Side-chain requirements of a nanobody directed at a JAB domain-containing protein

The target was a JAB domain-containing protein from Bacillales, possibly a single domain of it. The site combined a loop bearing aromatic residues, the acidic start of a helix, and neighbouring hydrophobic strand residues and basic helix residues.

Target sequence: MIPIVRVTLKPENYIMQNENYIFGCEEAAPIFIEEISECAREVISMICLNAQNEILNYSVISLGKVDKVSVDYNVLLTTALLSCAKFIIIGHNHPSNNLKPSQVDIDTTKNIGKLCKIVDVELLDSLIVTPEKKWLSIRSYIKNKGDKFNV

Starting nanobody (VHH) sequence: QVQLVESGGGLAKPGGSLRLSCVATGTTNTIYIMGWYRQAPGKDRELVAEIRKGGRGKYADSVKGRFTISRDDAKNAVYLQMSDLKSEDTAVYYCNIVVPRNPSELNDNDSYWGQGTRVTVSS

Computed backbone of the complex, before any changes:
């Protein structure tokens, strides 16, 4: 017997929001702020977008342990591909209220960008959010230092 | 070439109504923000109302409850319904659109302006 299969995403919950498109960080940041900014541990989450910058979904990618969170690349790529995403935006919180990206944050962002490009998905930005409801664009931070965000 | 064609301005009495229209041509890109600004004589240009694709209208405090912005994406048009007009609404009204330049980079947009349409509110 050979199974015939179909793979799909099942919604677990919904974010109540009137805005369906993202063309600026100021549309993406409030979503991450609302969903993860007050989490006690670091959480990495993702917004998937189609080629018209319309929001497809929001998902939690990784949940942190006491001192760090690492990216589950399999969950990230599987979610993006099953969503048929053209673009993604990732975000994570800093419970400390420190907006400054760590070197790990920067390296992780670049690694995600490289992996996404291989599968024809583009990482638009990586945002840091804090309990004080402030946010920072890692893409802008990297560019201000004279470095590249995507290759 | 992006062109904005404004219409609907003119003379109104206090308490009256006018409807401004603006149609954008010359772009196939998604129009992110459509809006109306105004400039009274001797004053700086100020935002009156704006509306993002898929979003709700946002308004200056001075017009809240009196003006309504709407957009028609099939026609690439934006409208400003002005009601309960006051003499302080007298200004040149400018249509504005914001169009993404690069879909791969957030906040990378071009801004285009209309020529303006005059609104005069006087008894």
């Amino acid at each position: 017997m050979i199974p015939i299969v179909r793979v799909t995403l099942k919604p677990e919950n919904y974010i109540m929001q009137n805005e369906n498109y993202i063309f600026g960080c100021e549309e993406a940041a409030p979503i991450f702020i609302e969903e993860i900014s007050e989490c006690a541990r670091e959480v990495i989450s993702m917004i998937c977008l189609n080629a018209q910058n319309e929001i497809l979904n929001y998902s939690v990618i990784s949940l942190g342990k006491v001192d760090k969170v690492s990216v589950d690349y399999n969950v990230l790529l599987t979610t993006a591909l099953l969503s048929c995403a053209k673009f993604i935006i990732i975000g994570h919180n800093h419970p400390s209220n420190n907006l400054k990206p760590s070197q790990v944050d920067i390296d992780t962002t670049k690694n995600i960008g490289k992996l996404c490009k291989i599968v024809d998905v583009e990482l638009l930005d990586s945002l840091i959010v804090t309990p004080e409801k402030k946010w920072l664009s890692i893409r802008s931070y990297i560019k201000n230092k004279g470095d590249k965000f995507n290759v | 070439q992006v062109q904005l064609v404004e219409s609907g301005g003119g003379l109104a009495k206090p308490g009256g109504s006018l409807r401004l229209s603006c149609v954008a041509t010359g772009t196939t890109n998604t129009i992110y923000i459509m809006g109306w600004y105004r400039q009274a004589p001797g004053k700086d240009r100020e935002l009156v109302a704006e509306i993002r694709k898929g979003g709700r209208g946002k308004y200056a405090d001075s017009v809240k409850g009196r003006f309504t912005i709407s957009r028609d994406d099939a026609k690439n048009a934006v409208y400003l319904q002005m009601s309960d007009l006051k003499s302080e609404d007298t200004a040149v009204y400018y249509c504005n659109i914001v169009v993404p330049r690069n879909p791969s980079e957030l906040n990378d947009n071009d801004s285009y302006w209309g020529q303006g349409t005059r609104v005069t509110v006087s008894s």

All structures and outcomes were computational predictions, and none was tested experimentally. Residues were numbered sequentially along each chain, without an antibody numbering scheme.

In the starting model, binder T30 and Y32 (CDR1) and P100 (CDR3) gathered around target F23. In CDR2, R52 formed salt bridges with target E19 and E27, and K53 lay against target Y21. In CDR3, L106 nestled among target I22 to C25, I89 and L124, while N107 hydrogen-bonded to the target backbone at F23 and C25. Each mutant was made from and compared with the best design so far, called the reference.

(1) Y32S, G54H and P103R together were predicted to be deleterious. In the reference, binder Y32 touched target F23 and hydrogen-bonded to E27, G54 in CDR2 grazed the target loop, and P103 rested on target F87. The mutant could not be placed reliably, so its contacts were unknown and no single swap could be blamed.

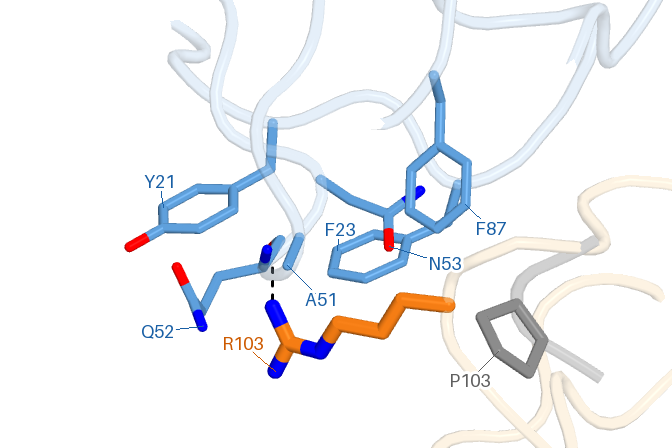
P103R beside target Y21, F23, N53 and F87, with the old side chain in gray, the new one in orange and target residues in blue. Here and below, any dashes link polar atoms that lie close in one sampled model; a bond that most other predictions lack is treated as absent in the text.

(2) The mutant carrying R52Q, G55N and P100W ranked lower. It removed the charge that paired with target E19 and E27, added a side chain near E19, and put a bulky ring at a position facing F23. Any of these might have mattered, but no dependable binding geometry emerged to distinguish them.

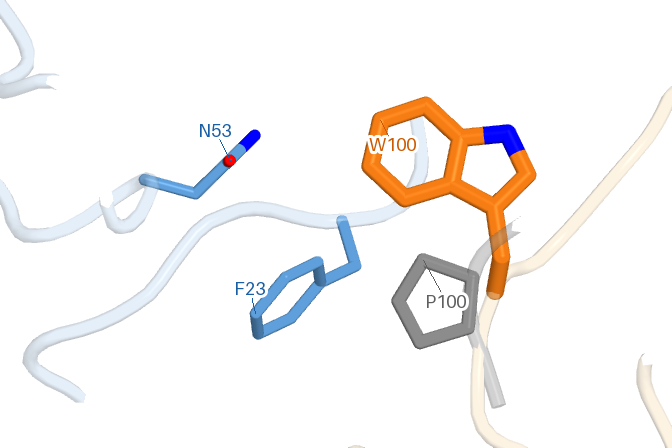
P100W overlaid on the reference pose, with target F23 and N53.

(3) T30P, Y32K and N107D were jointly predicted to be neutral. Binder P30 and K32 still touched target F23, and K32 traded the tyrosine's hydrogen bond to target E27 for a salt bridge with E26. D107 kept both bonds to the target backbone and paired with target R139 in place of bonding to E26. Lost packing by binder E105 and L106 may have offset the new charge pairs, and the starting design remained the reference.

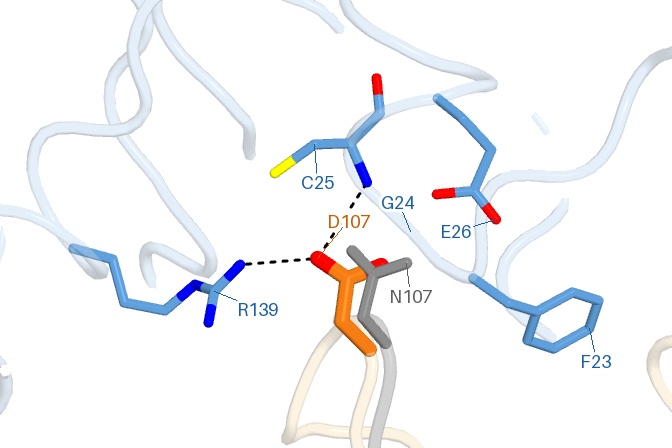
N107D with target F23, G24, C25, E26 and R139.

(4) Y32R alone was predicted to be beneficial and was carried forward. The arginine preserved the contact with target F23 and replaced a hydrogen bond to E27 with salt bridges to both E26 and E27. Its long stem and positive tip probably suited a spot where an aromatic ring adjoined an acidic patch. Elsewhere, binder K58 gained a salt bridge with target E19, while binder E105 and L106 lost some packing.

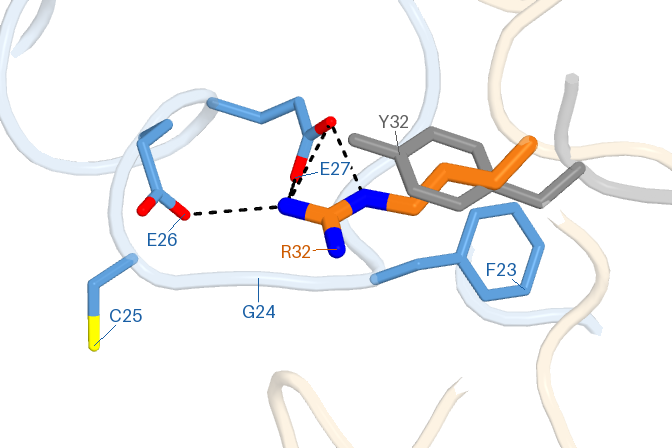
Y32R with target F23, E26 and E27.

(5) With R32K, G54W and P103L, the nanobody was predicted to bind far worse. In the reference, R32 bridged target E26 and E27, G54 skirted target N18 to Y21, and the P103 backbone hydrogen-bonded to target N53. No credible complex was obtained. Since lysine kept the charge, crowding by tryptophan or loss of proline's rigidity was a plausible cause, though neither was isolated.

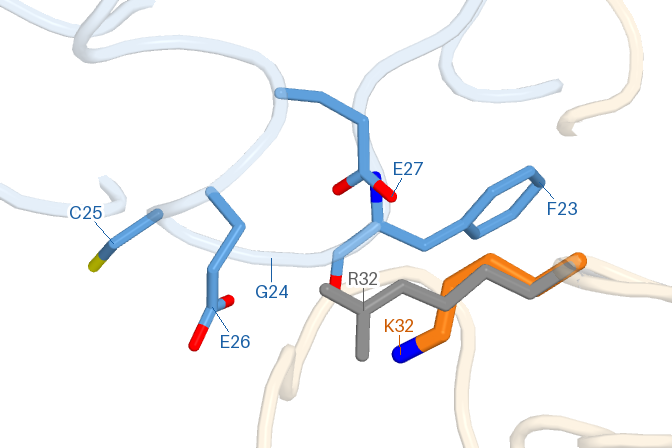
R32K overlaid on the reference pose, with target F23, E26 and E27.

(6) N107I was predicted to be strongly harmful. The asparagine had lain against target G24 and bonded to the backbone of F23 and C25, whereas the mutant had no well-defined placement. A branched, nonpolar side chain was probably a poor partner for the exposed backbone at the start of the helix.

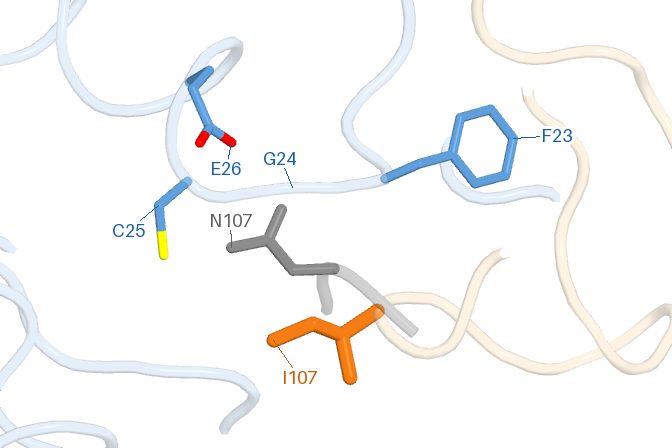
N107I superimposed on the reference pose, beside target F23 to E26.

(7) R52Y on its own ranked far lower. Binder R52 had contacted target E19 and formed a salt bridge with E27, which a neutral tyrosine could not reproduce. This reference may have depended on that charge pair, but the mutant's position was too uncertain to confirm it.

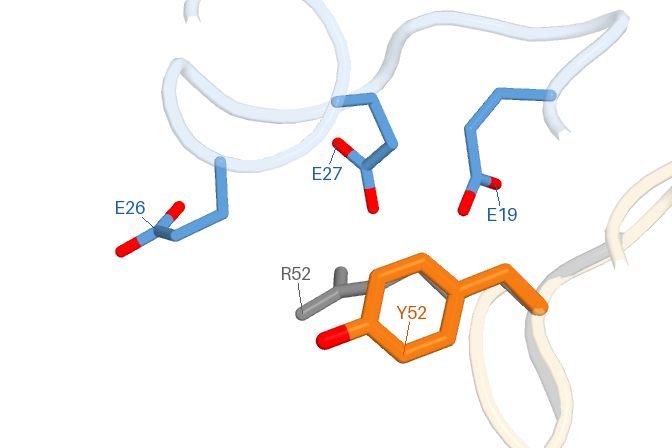
R52Y overlaid on the reference pose, with target E19, E26 and E27.

(8) N107R was predicted to be highly deleterious. The asparagine's close fit against target F23 to C25 gave way to an unresolved interface. As arginine is polar, this result and that of isoleucine together suggested that the position needed compactness as well as hydrogen bonding. Repulsion from nearby target R139 and K143 may also have contributed.

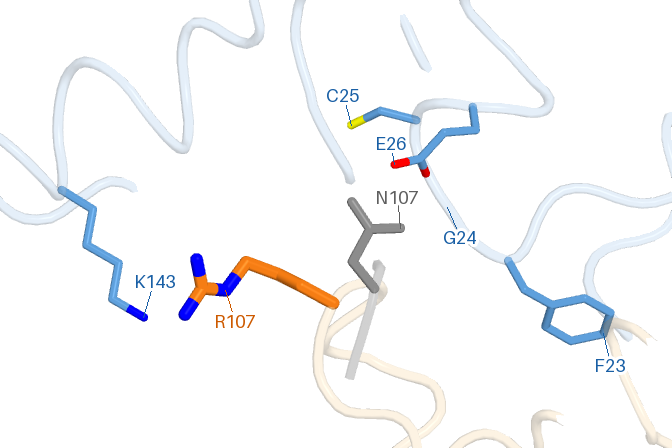
N107R superimposed on the reference pose, with target F23 to E26 and K143.

(9) K53R, P100V and S104A together ranked far higher, and this mutant became the reference. Binder R53 reached target F23 as well as Y21, plausibly because its flat guanidinium group suits aromatic rings. V100 retained the contact with target F23, and A104 offered target F87 a nonpolar surface in place of serine's hydroxyl. Binder E105, L106 and N107 also regained contacts with target R139, C25 and E26, respectively. The gain could be credited only to the set.

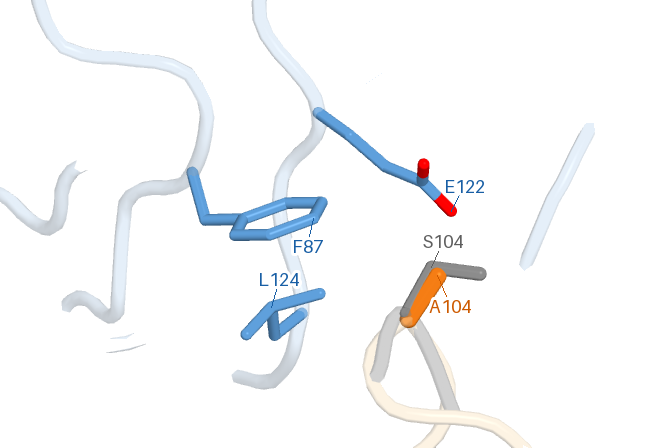
S104A with target F87, E122 and L124.

(10) The combination of R32M, P103V and L106I was predicted to bind much worse. It removed the charge facing target E26 and E27, replaced the proline whose backbone bonded to target N53, and reshaped the side chain lodged against target I89 and L124. Without a trustworthy model of the complex, these effects could not be separated.

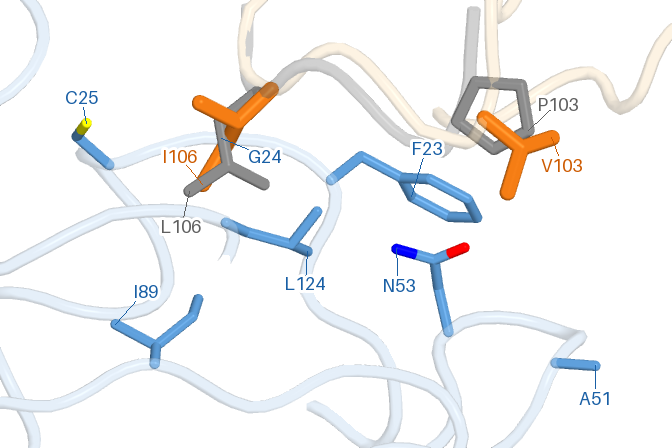
L106I and P103V with target F23, N53, I89 and L124.

(11) T30I, R52Y and N107D were predicted to be helpful together, and all were carried forward. Binder I30 presented a more hydrophobic surface to target F23, and Y52 lay against target E26 and E27 without the former salt bridge. D107 preserved the backbone bonds and added a salt bridge to target R139, while binder E105 lost its hold on that residue and binder R32 its bridge to target E26. R52Y had been strongly harmful alone in an earlier reference, so its effect evidently depended on the accompanying swaps or those of mutant 9.

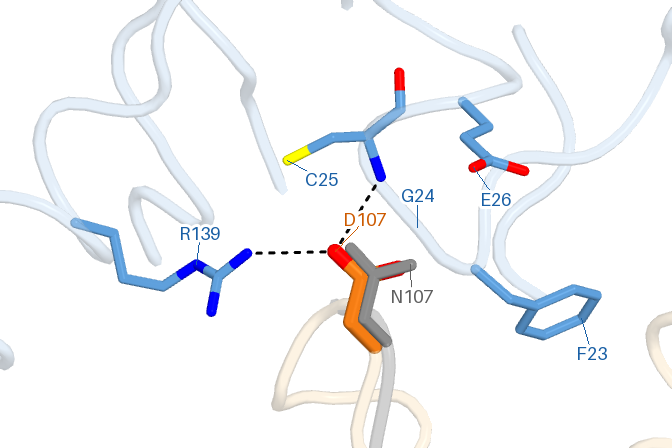
N107D beside target F23 to E26 and R139.

(12) L106M was predicted to be harmless, leaving the reference unchanged. Methionine kept leucine's contacts with target G24, I89 and L124 and added I22, C25 and D125, but lost F23 and a backbone hydrogen bond to R139. The hydrophobic patch appeared to accept either side chain.

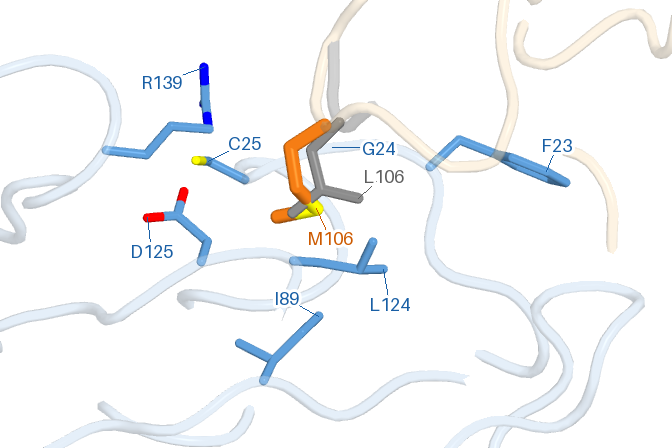
L106M with target F23, I89, L124, D125 and R139.

(13) The reversion R53K ranked about level with the reference, which kept its arginine. Lysine still lay against target Y21 but no longer reached F23, suggesting that this extra contact mattered little in this background.

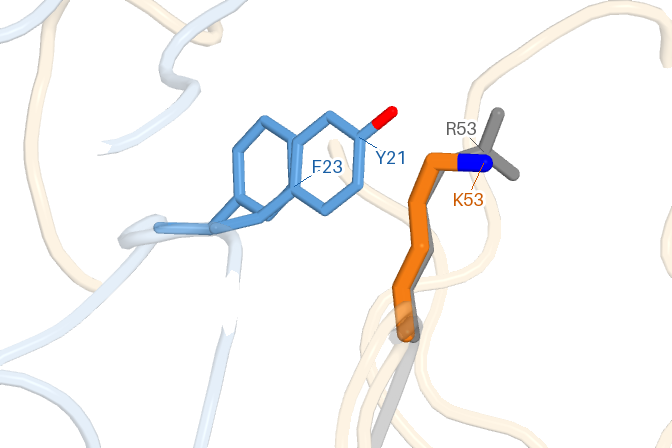
R53K with target Y21 and F23.

(14) R32N, G54H and D107V were predicted to be severely deleterious. The swaps removed the charges paired with target E27 and R139 and enlarged the glycine whose backbone now bonded to target N20. No reliable arrangement was found. Valine at binder position 107 recalled the isoleucine of mutant 6, although its own share was unknown.

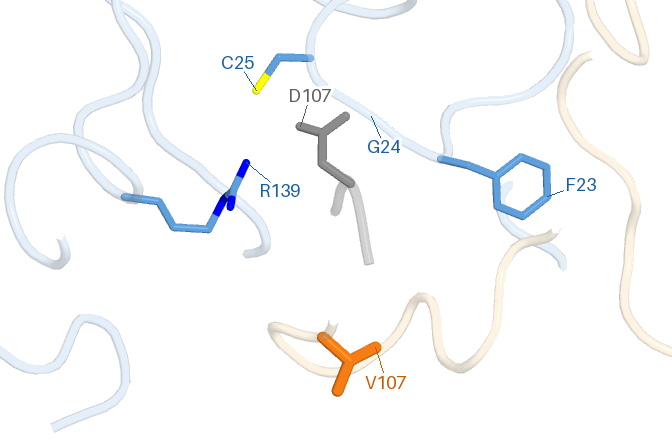
D107V overlaid on the reference pose, with target F23, G24, C25 and R139.

(15) I30Y ranked far lower. Tyrosine kept the contact with target F23, reached Y21 and hydrogen-bonded to E19, while binder R53 shifted from target Y21 to E19. The added contacts did not explain the decline, but the larger ring may have displaced R53 from a more favorable position.

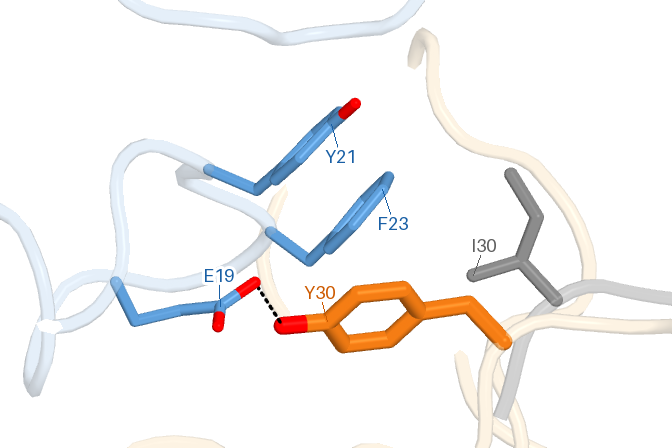
I30Y with target E19, Y21 and F23.

(16) R56S, in CDR2, was predicted to be neutral and was not retained. Serine touched target N18 as arginine had and added a hydrogen bond to it. Neither length nor positive charge seemed necessary there.

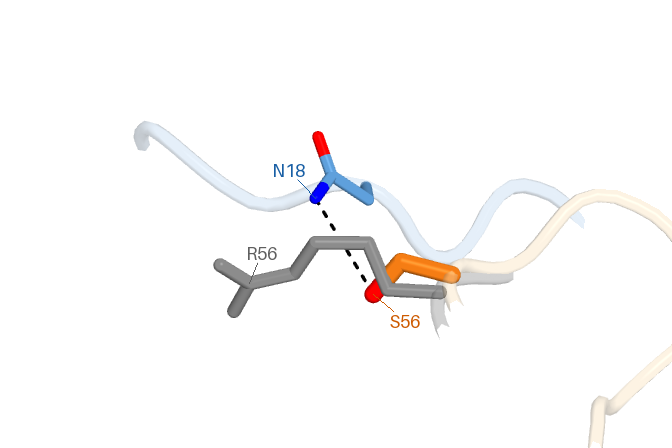
R56S with target N18.

(17) The G54T mutant was predicted to bind far worse. Threonine touched target N18 and E19, but glycine's backbone hydrogen bond to N20 disappeared. Binder R53 also lost target Y21, and a new salt bridge from binder K58 to target E26 did not compensate. A side chain here probably disturbed the close approach of CDR2, consistent with the lower rank of every mutant that replaced G54.

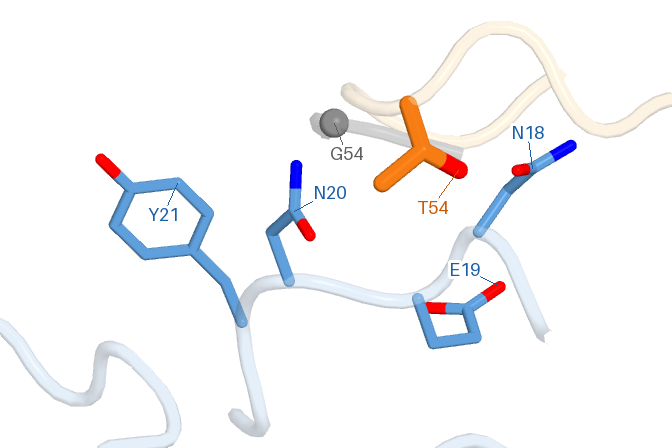
G54T with target N18, E19, N20 and Y21.

The best design overall was mutant 11, which carried T30I, Y32R, R52Y, K53R, P100V, S104A and N107D. It ranked far higher than the start, and its interface was predicted with confidence.

Final sequence: QVQLVESGGGLAKPGGSLRLSCVATGTTNIIRIMGWYRQAPGKDRELVAEIYRGGRGKYADSVKGRFTISRDDAKNAVYLQMSDLKSEDTAVYYCNIVVVRNPAELDDNDSYWGQGTRVTVSS

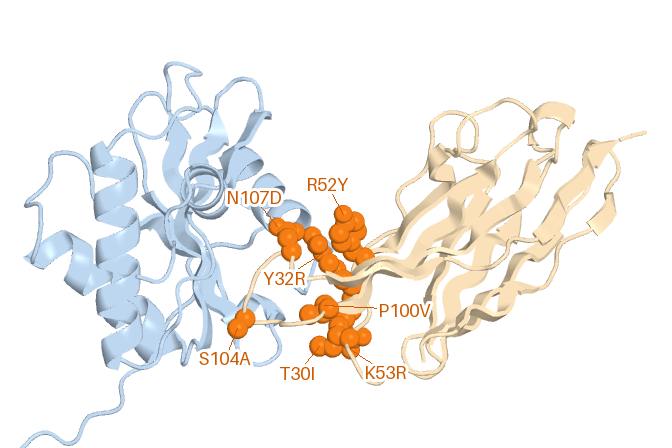
The whole final complex, with the target in pale blue, the binder in pale orange and side chains that differ from the start as orange spheres.

Taken together, the predictions favored a binder that surrounded target F23 with modest nonpolar side chains, here I30, V100 and P103, and matched the charges on either side. Arginine at binder position 32, touching target F23 and pairing with E27, had the clearest individual support. Position 107 called for a compact polar residue, asparagine or aspartate, against the target backbone, with aspartate also reaching target R139. Leucine or methionine at 106 covered target I89 and L124, and alanine at 104 fitted against target F87. In CDR2, the predictions favored glycine at 54 and arginine or lysine at 53 against target Y21, whereas 56 tolerated serine and tyrosine at 52 suited only the later combination. They disfavored a bulky aromatic at 30, a side chain at 54, and a branched nonpolar or long basic residue at 107.